# A nanobody against ribonuclease VapC

The nanobody covers a mixed surface on ribonuclease VapC from Bacteroidota: the charged N-terminal segment, an exposed strand edge, the helix following that strand, and a helix end where methionine lies between two aspartates. All structures and effects described here are computed, and none has been confirmed by experiment.

Target sequence: MDKKALILCDTNIIVDYFREDPTIRKELDHIGFDRLSISAVTEAELYQGMYKKETRATKELINKFSIIHIDKYISQRFTQLLFEYYGGRLLIGDAAIAATALDMDLQLYTRNTKDFKFIKGIRLYKPKTNKIPTGH

Starting nanobody: QVQLQESGGGLVQAGGSLRLSCAASGIILNIINMAWYRQTPGKQRERIAIITVEDYTNYVDSVKGRFTISRDDAKNTMYLQMNSLIPEDTAVYYCNLRLIIDGEVSSFWGRGTQVTVSS

Numbering runs sequentially along each chain and follows no antibody scheme. Every replacement is in the binder, and each candidate is compared with the reference, the best design so far.

## CDR2 and CDR1 at the N-terminal segment and helix end

Alanine in place of Val53 comes out ahead in the prediction and becomes the reference. In CDR2, valine rests against target Lys3 and Ala5, whereas alanine meets Lys4 and Ala5. The binder's framework also gains contacts, Arg71 with target Met1 and Lys3, and Asp73 with Lys3. The smaller side chain may let the N-terminal segment settle closer.

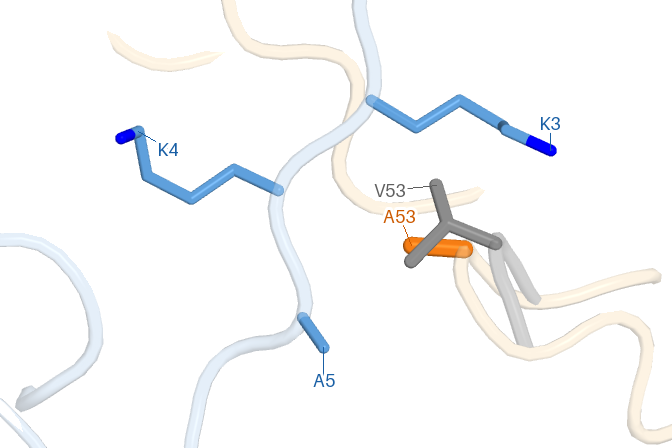
Alanine (orange) in place of Val53 (gray), with target Lys3, Lys4 and Ala5 in blue. The close-ups each come from a single predicted structure, whose polar contacts are dashed; only those that persist from model to model count as bonds in the text.

With valine in place of Ile32, the candidate comes out far behind. This CDR1 isoleucine lies against target Leu6 and Met104, joining two parts of the site. The variant cannot be placed reliably, so it is only an inference that this hydrophobic patch needs isoleucine's extra carbon.

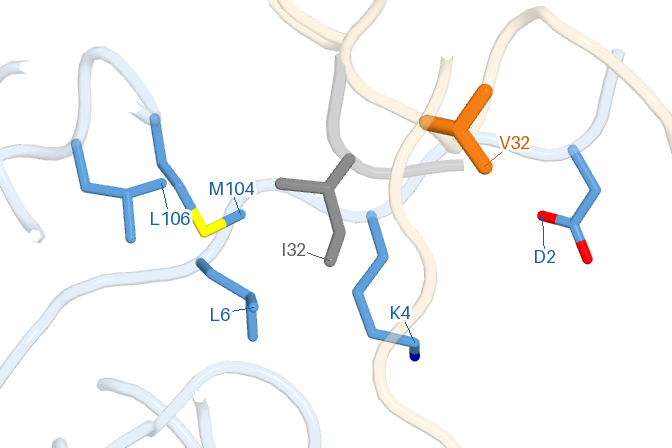
Valine in place of Ile32, laid onto the earlier pose, with target Asp2, Lys4, Leu6, Met104 and Leu106.

Glutamine in place of Asn30 falls far behind in the prediction. The CDR1 asparagine shares a backbone hydrogen bond with target Asp2 and leans on Lys4, while glutamine holds no consistent contact. Both are amides, so the added length may be what unsettles the loop.

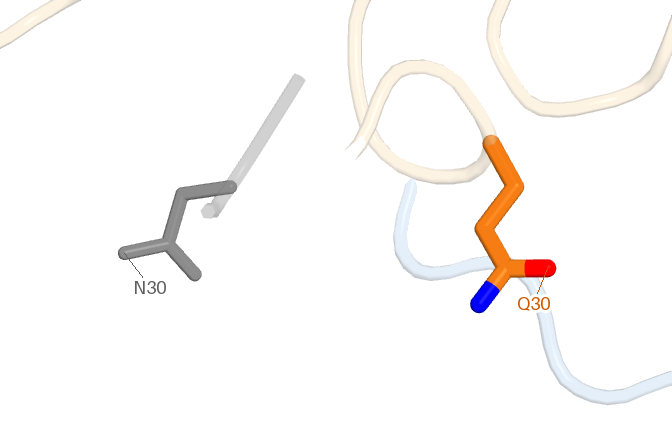
Glutamine in place of Asn30, with the old binder laid onto the new pose and no target residue near enough to draw.

Histidine in place of Tyr56 comes out ahead and is carried forward. In CDR2, tyrosine simply lies against target Asp105 and Arg123. Histidine keeps the arginine contact and forms a hydrogen bond to the aspartate, suggesting that a compact ring with a well-placed donor suits this charged spot.

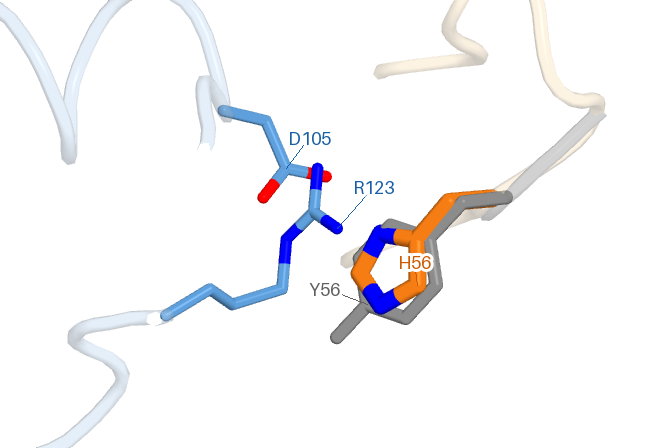
Histidine in place of Tyr56, with target Asp105 and Arg123.

Threonine in place of Leu29 comes out level, and the reference stands. Either CDR1 side chain touches target Asp2, and the smaller, polar one adds no hydrogen bond.

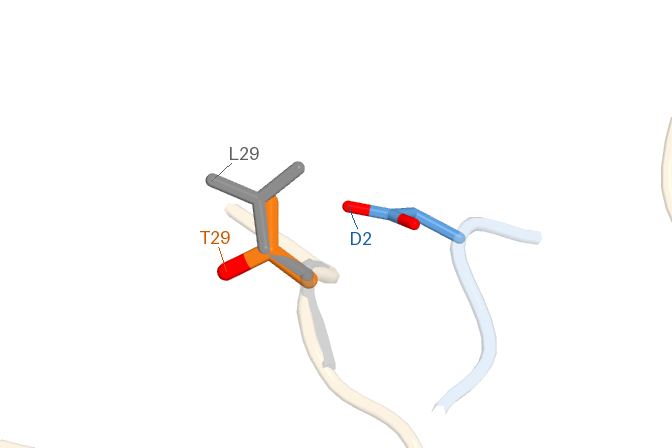
Threonine in place of Leu29, with target Asp2.

## CDR3 near the strand edge

Valine in place of Ile100 leaves the prediction about even and is not adopted here. Isoleucine contacts target Lys4 and Leu6, while valine lies against Ser66 on the strand, and binder Ile31 loses touch with target Lys3. The exchange appears roughly balanced.

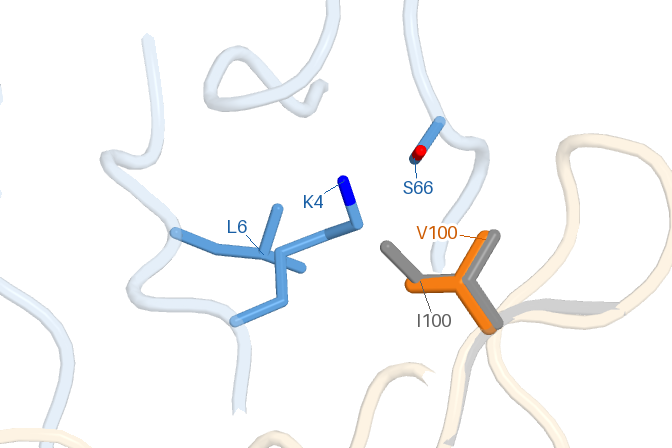
Valine in place of Ile100, with target Lys4, Leu6 and Ser66.

A candidate with glutamine in place of Asp102 ties with the reference, which stays. Neither residue engages the target consistently, which probably explains why removing the charge matters little. Binder Gln44 loses its contact with target Gln76 at no evident cost.

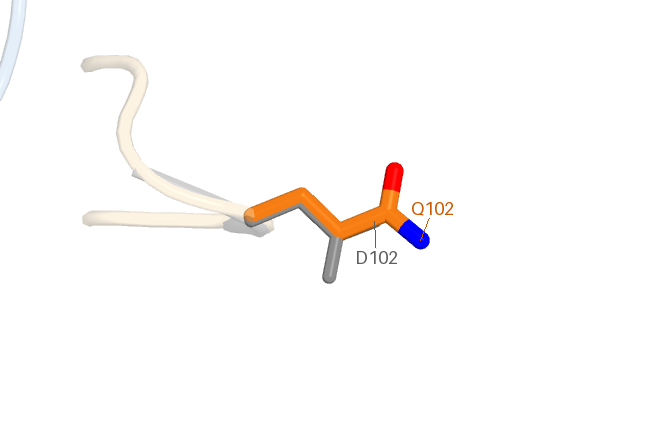
Glutamine in place of Asp102, with no target residue near enough to draw.

## CDR2 beside the N-terminal segment

Isoleucine in place of Ala53 comes out behind. Alanine in the reference touches target Lys3, Lys4 and Ala5, but isoleucine reaches only Lys3. Binder Leu29 and Asn30 let go of target Asp2, and Asn30 also leaves Lys4. A new salt bridge from binder Glu54 to target Arg123 and a contact from binder Ile100 to target Ser66 do not compensate. With both valine and isoleucine trailing alanine, branched bulk here seems to disturb the fit of the N-terminal segment.

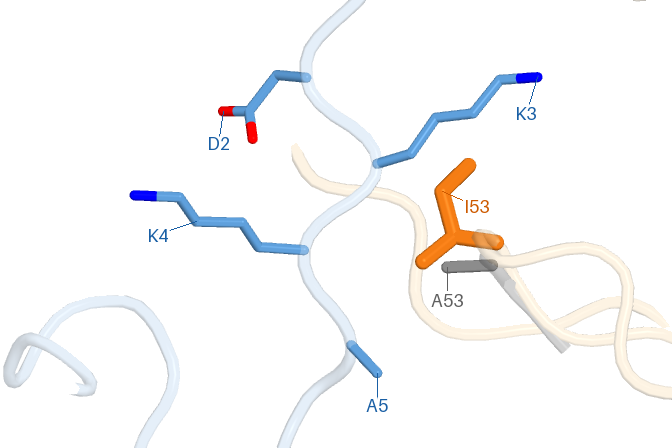
Isoleucine in place of Ala53, with target Asp2, Lys3, Lys4 and Ala5.

## Across the binding loops

Serine in place of Asn33, threonine in place of Ile50 and phenylalanine in place of Val105 together come out far behind. CDR1 loses the asparagine's hydrogen bond to the backbone of target Met104, and CDR2 loses the isoleucine's contacts with Met104 and Asp105. In CDR3, phenylalanine still touches target Ile68 and Met104 but lacks valine's backbone bond to Ile67. Framework contacts with target Tyr73, Gln76 and Leu102 are also lost, although binder Arg47 gains a salt bridge to target Asp103. No single replacement can be blamed.

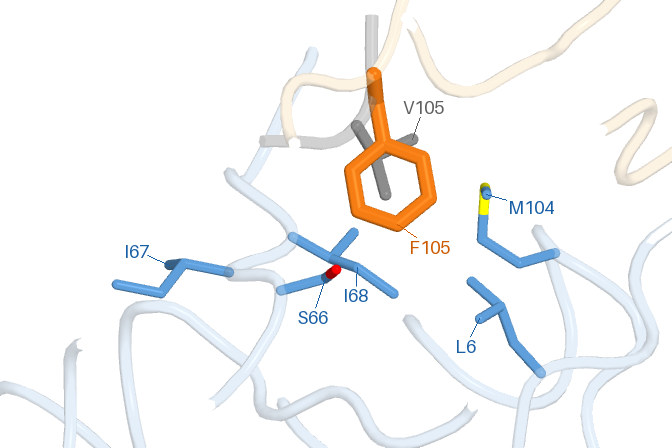
Phenylalanine in place of Val105, with target Leu6, Ser66, Ile67, Ile68 and Met104.

Combining leucine in place of Ile28, isoleucine in place of Leu29 and aspartate in place of Glu104 puts the candidate far behind in the prediction. Both altered CDR1 positions lose target Asp2, which Ile28 only grazes in the reference. Binder Asn30 and Ile31 lose their backbone bonds to it, and Asn30 leaves target Lys4. In CDR3, the shorter aspartate merely brushes target Ile67 and His69, without glutamate's hydrogen bond to His69. These conservative replacements appear to loosen CDR1's pairing with the target, though their separate effects are unknown.

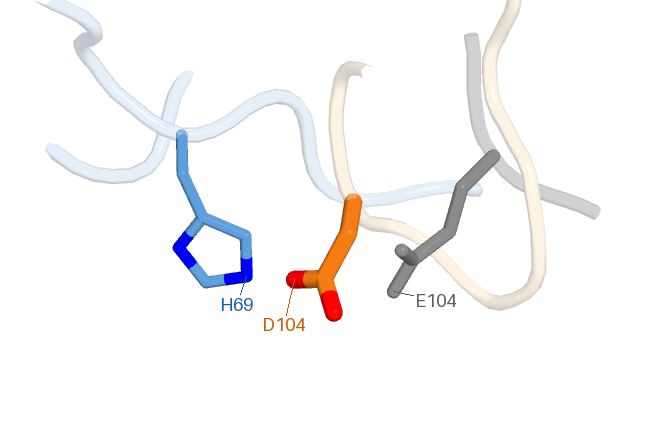
Aspartate in place of Glu104, with target His69 and the old binder laid onto the new pose.

With proline in place of Ile50, lysine in place of His56 and phenylalanine in place of Ile100, the candidate comes out far behind. The reference residues contact target Met104 and Asp105, Asp105 and Arg123, and Lys4 and Leu6, respectively. The variant has no trustworthy pose, so contacts cannot explain the result. Proline could distort its strand, lysine could repel target Arg123, or phenylalanine could crowd its neighbours.

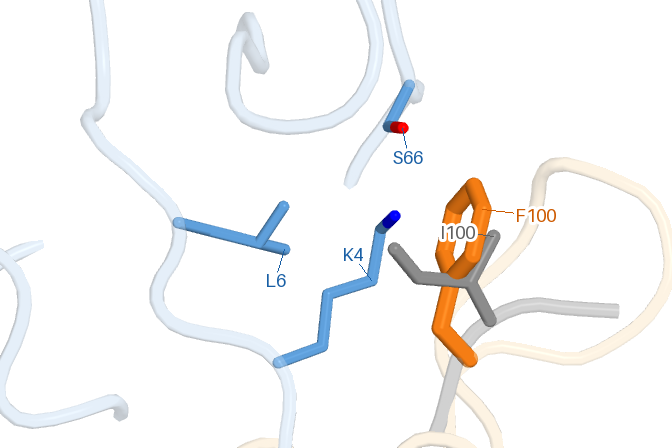
Phenylalanine in place of Ile100, with target Lys4, Leu6 and Ser66.

Valine in place of Ile31, valine in place of Ile100 and methionine in place of Gly103 together come out ahead, and all three enter the reference. Binder Val31 keeps the backbone bonds to target Asp2 and Lys4 and the contact with Met1, but gives up Lys3. Binder Val100 only skims target Lys4, Leu6 and Ser66. Methionine preserves glycine's backbone bond to target Ile67 and adds contact with Lys64 and Phe65.

Elsewhere, binder Asn30 gains a hydrogen bond to target Asp2, while binder Gln44, Ile50 and Glu104 lose packing against target Gln76, Met104 and His69, respectively. The surface covered by methionine is a plausible source of the gain, but no candidate isolates it.

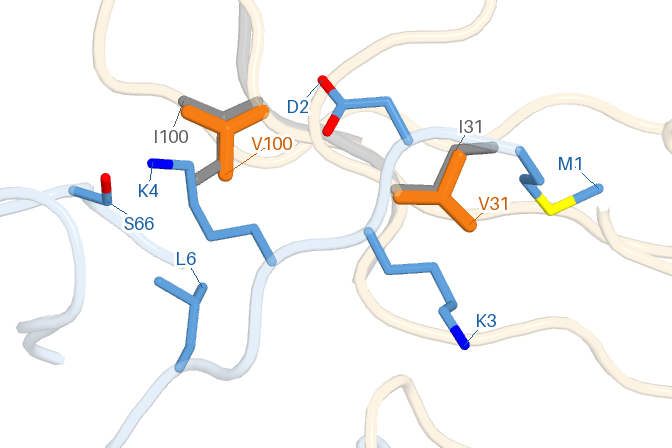
Valine in place of both Ile31 and Ile100, with target Met1 to Lys4, Leu6 and Ser66.

## Hydrogen bonds at target Met104 and His69

Valine in place of Asn33 comes out level, so asparagine stays. Its hydrogen bond to the backbone of target Met104 gives way to nonpolar contact with that residue. Binder Ile50 regains Met104 too, while binder Arg71 loses target Met1. Packing may make up for the missing bond.

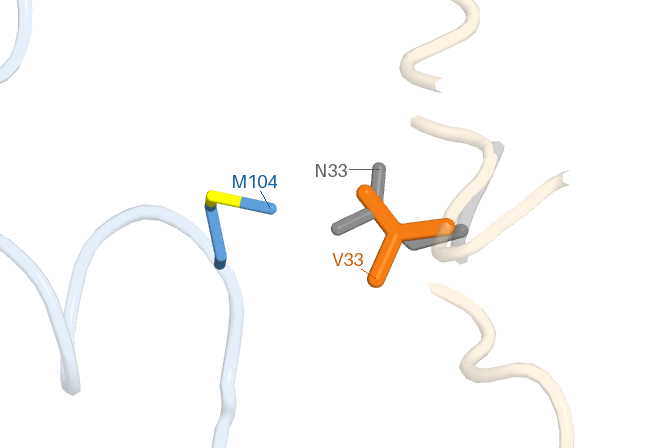
Valine in place of Asn33, with target Met104.

For threonine in place of Glu104, the prediction is essentially unchanged and the reference holds. Threonine lacks glutamate's hydrogen bond to target His69 and only lightly touches it and Ile67. That bond therefore looks dispensable in this design.

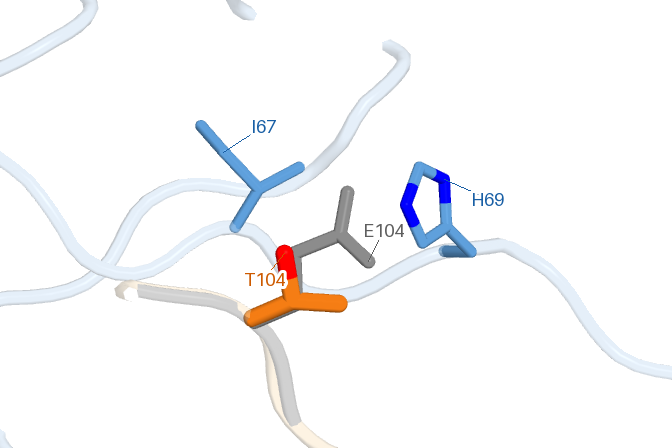
Threonine in place of Glu104, with target Ile67 and His69.

## CDR1 at target Asp2

Threonine in place of Leu29, now on the updated reference, again comes out even and is not kept. Both side chains rest on target Asp2, as before.

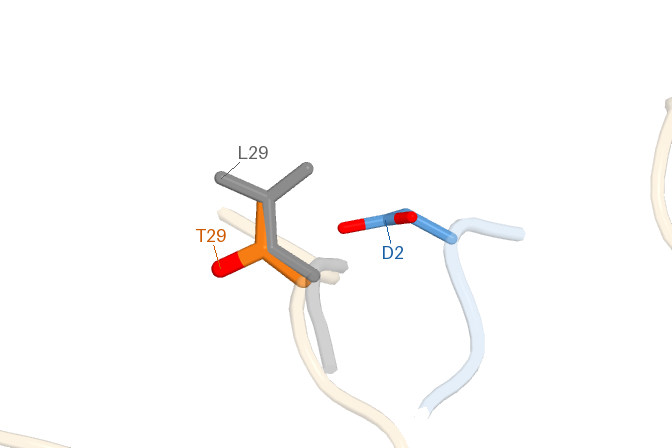
Threonine in place of Leu29, beside target Asp2.

Arginine in place of Leu29 comes out neither ahead nor behind, and leucine remains. Despite its opposite charge, arginine forms no salt bridge with target Asp2 and touches it more faintly than leucine does.

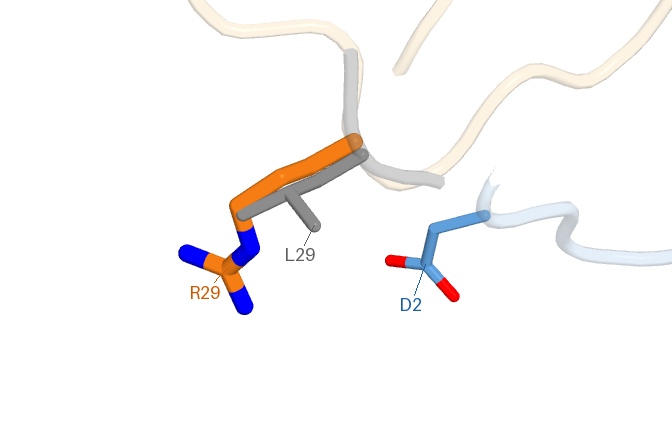
Arginine in place of Leu29, with target Asp2.

## The whole interface

The best design carries Val31, Ala53, His56, Val100 and Met103. It comes out far ahead of the starting nanobody in the prediction, and its interface is modelled with confidence.

Final nanobody: QVQLQESGGGLVQAGGSLRLSCAASGIILNVINMAWYRQTPGKQRERIAIITAEDHTNYVDSVKGRFTISRDDAKNTMYLQMNSLIPEDTAVYYCNLRLVIDMEVSSFWGRGTQVTVSS

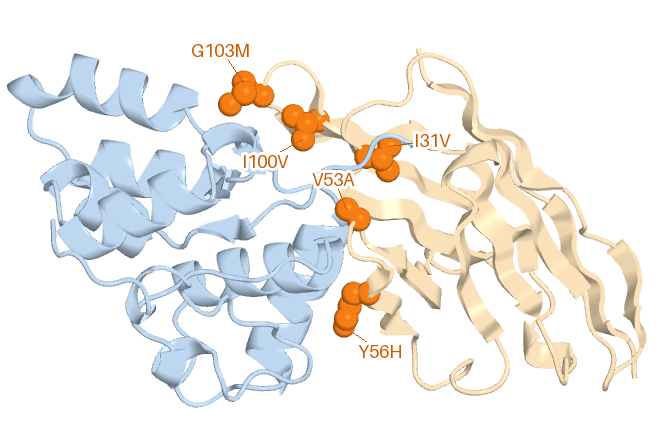
The final complex, with the target pale blue, the binder pale orange and side chains that differ from the start as orange spheres.

The predictions favor backbone pairing in two places: binder Asn30 and Val31 along the target's N-terminal segment, and binder Met103 and Val105 at target Ile67. Between them, binder Ile32 covers target Leu6 and Met104. Binder Arg98 forms a salt bridge with target Asp103, and framework Tyr37, Arg45 and Trp109 surround target Tyr73, though no replacement tests these.

The preferred binder side chains are asparagine at 30, isoleucine at 32, a small residue at 53 and a hydrogen-bonding histidine at 56. Methionine at 103 is favored in combination with valines at 31 and 100. Positions 29, 33, 102 and 104 tolerate the single replacements tried, without gain. The predictions argue against lengthening 30, shortening 32 or adding branched bulk at 53, and against combinations that disturb the backbone pairing, however conservative they look.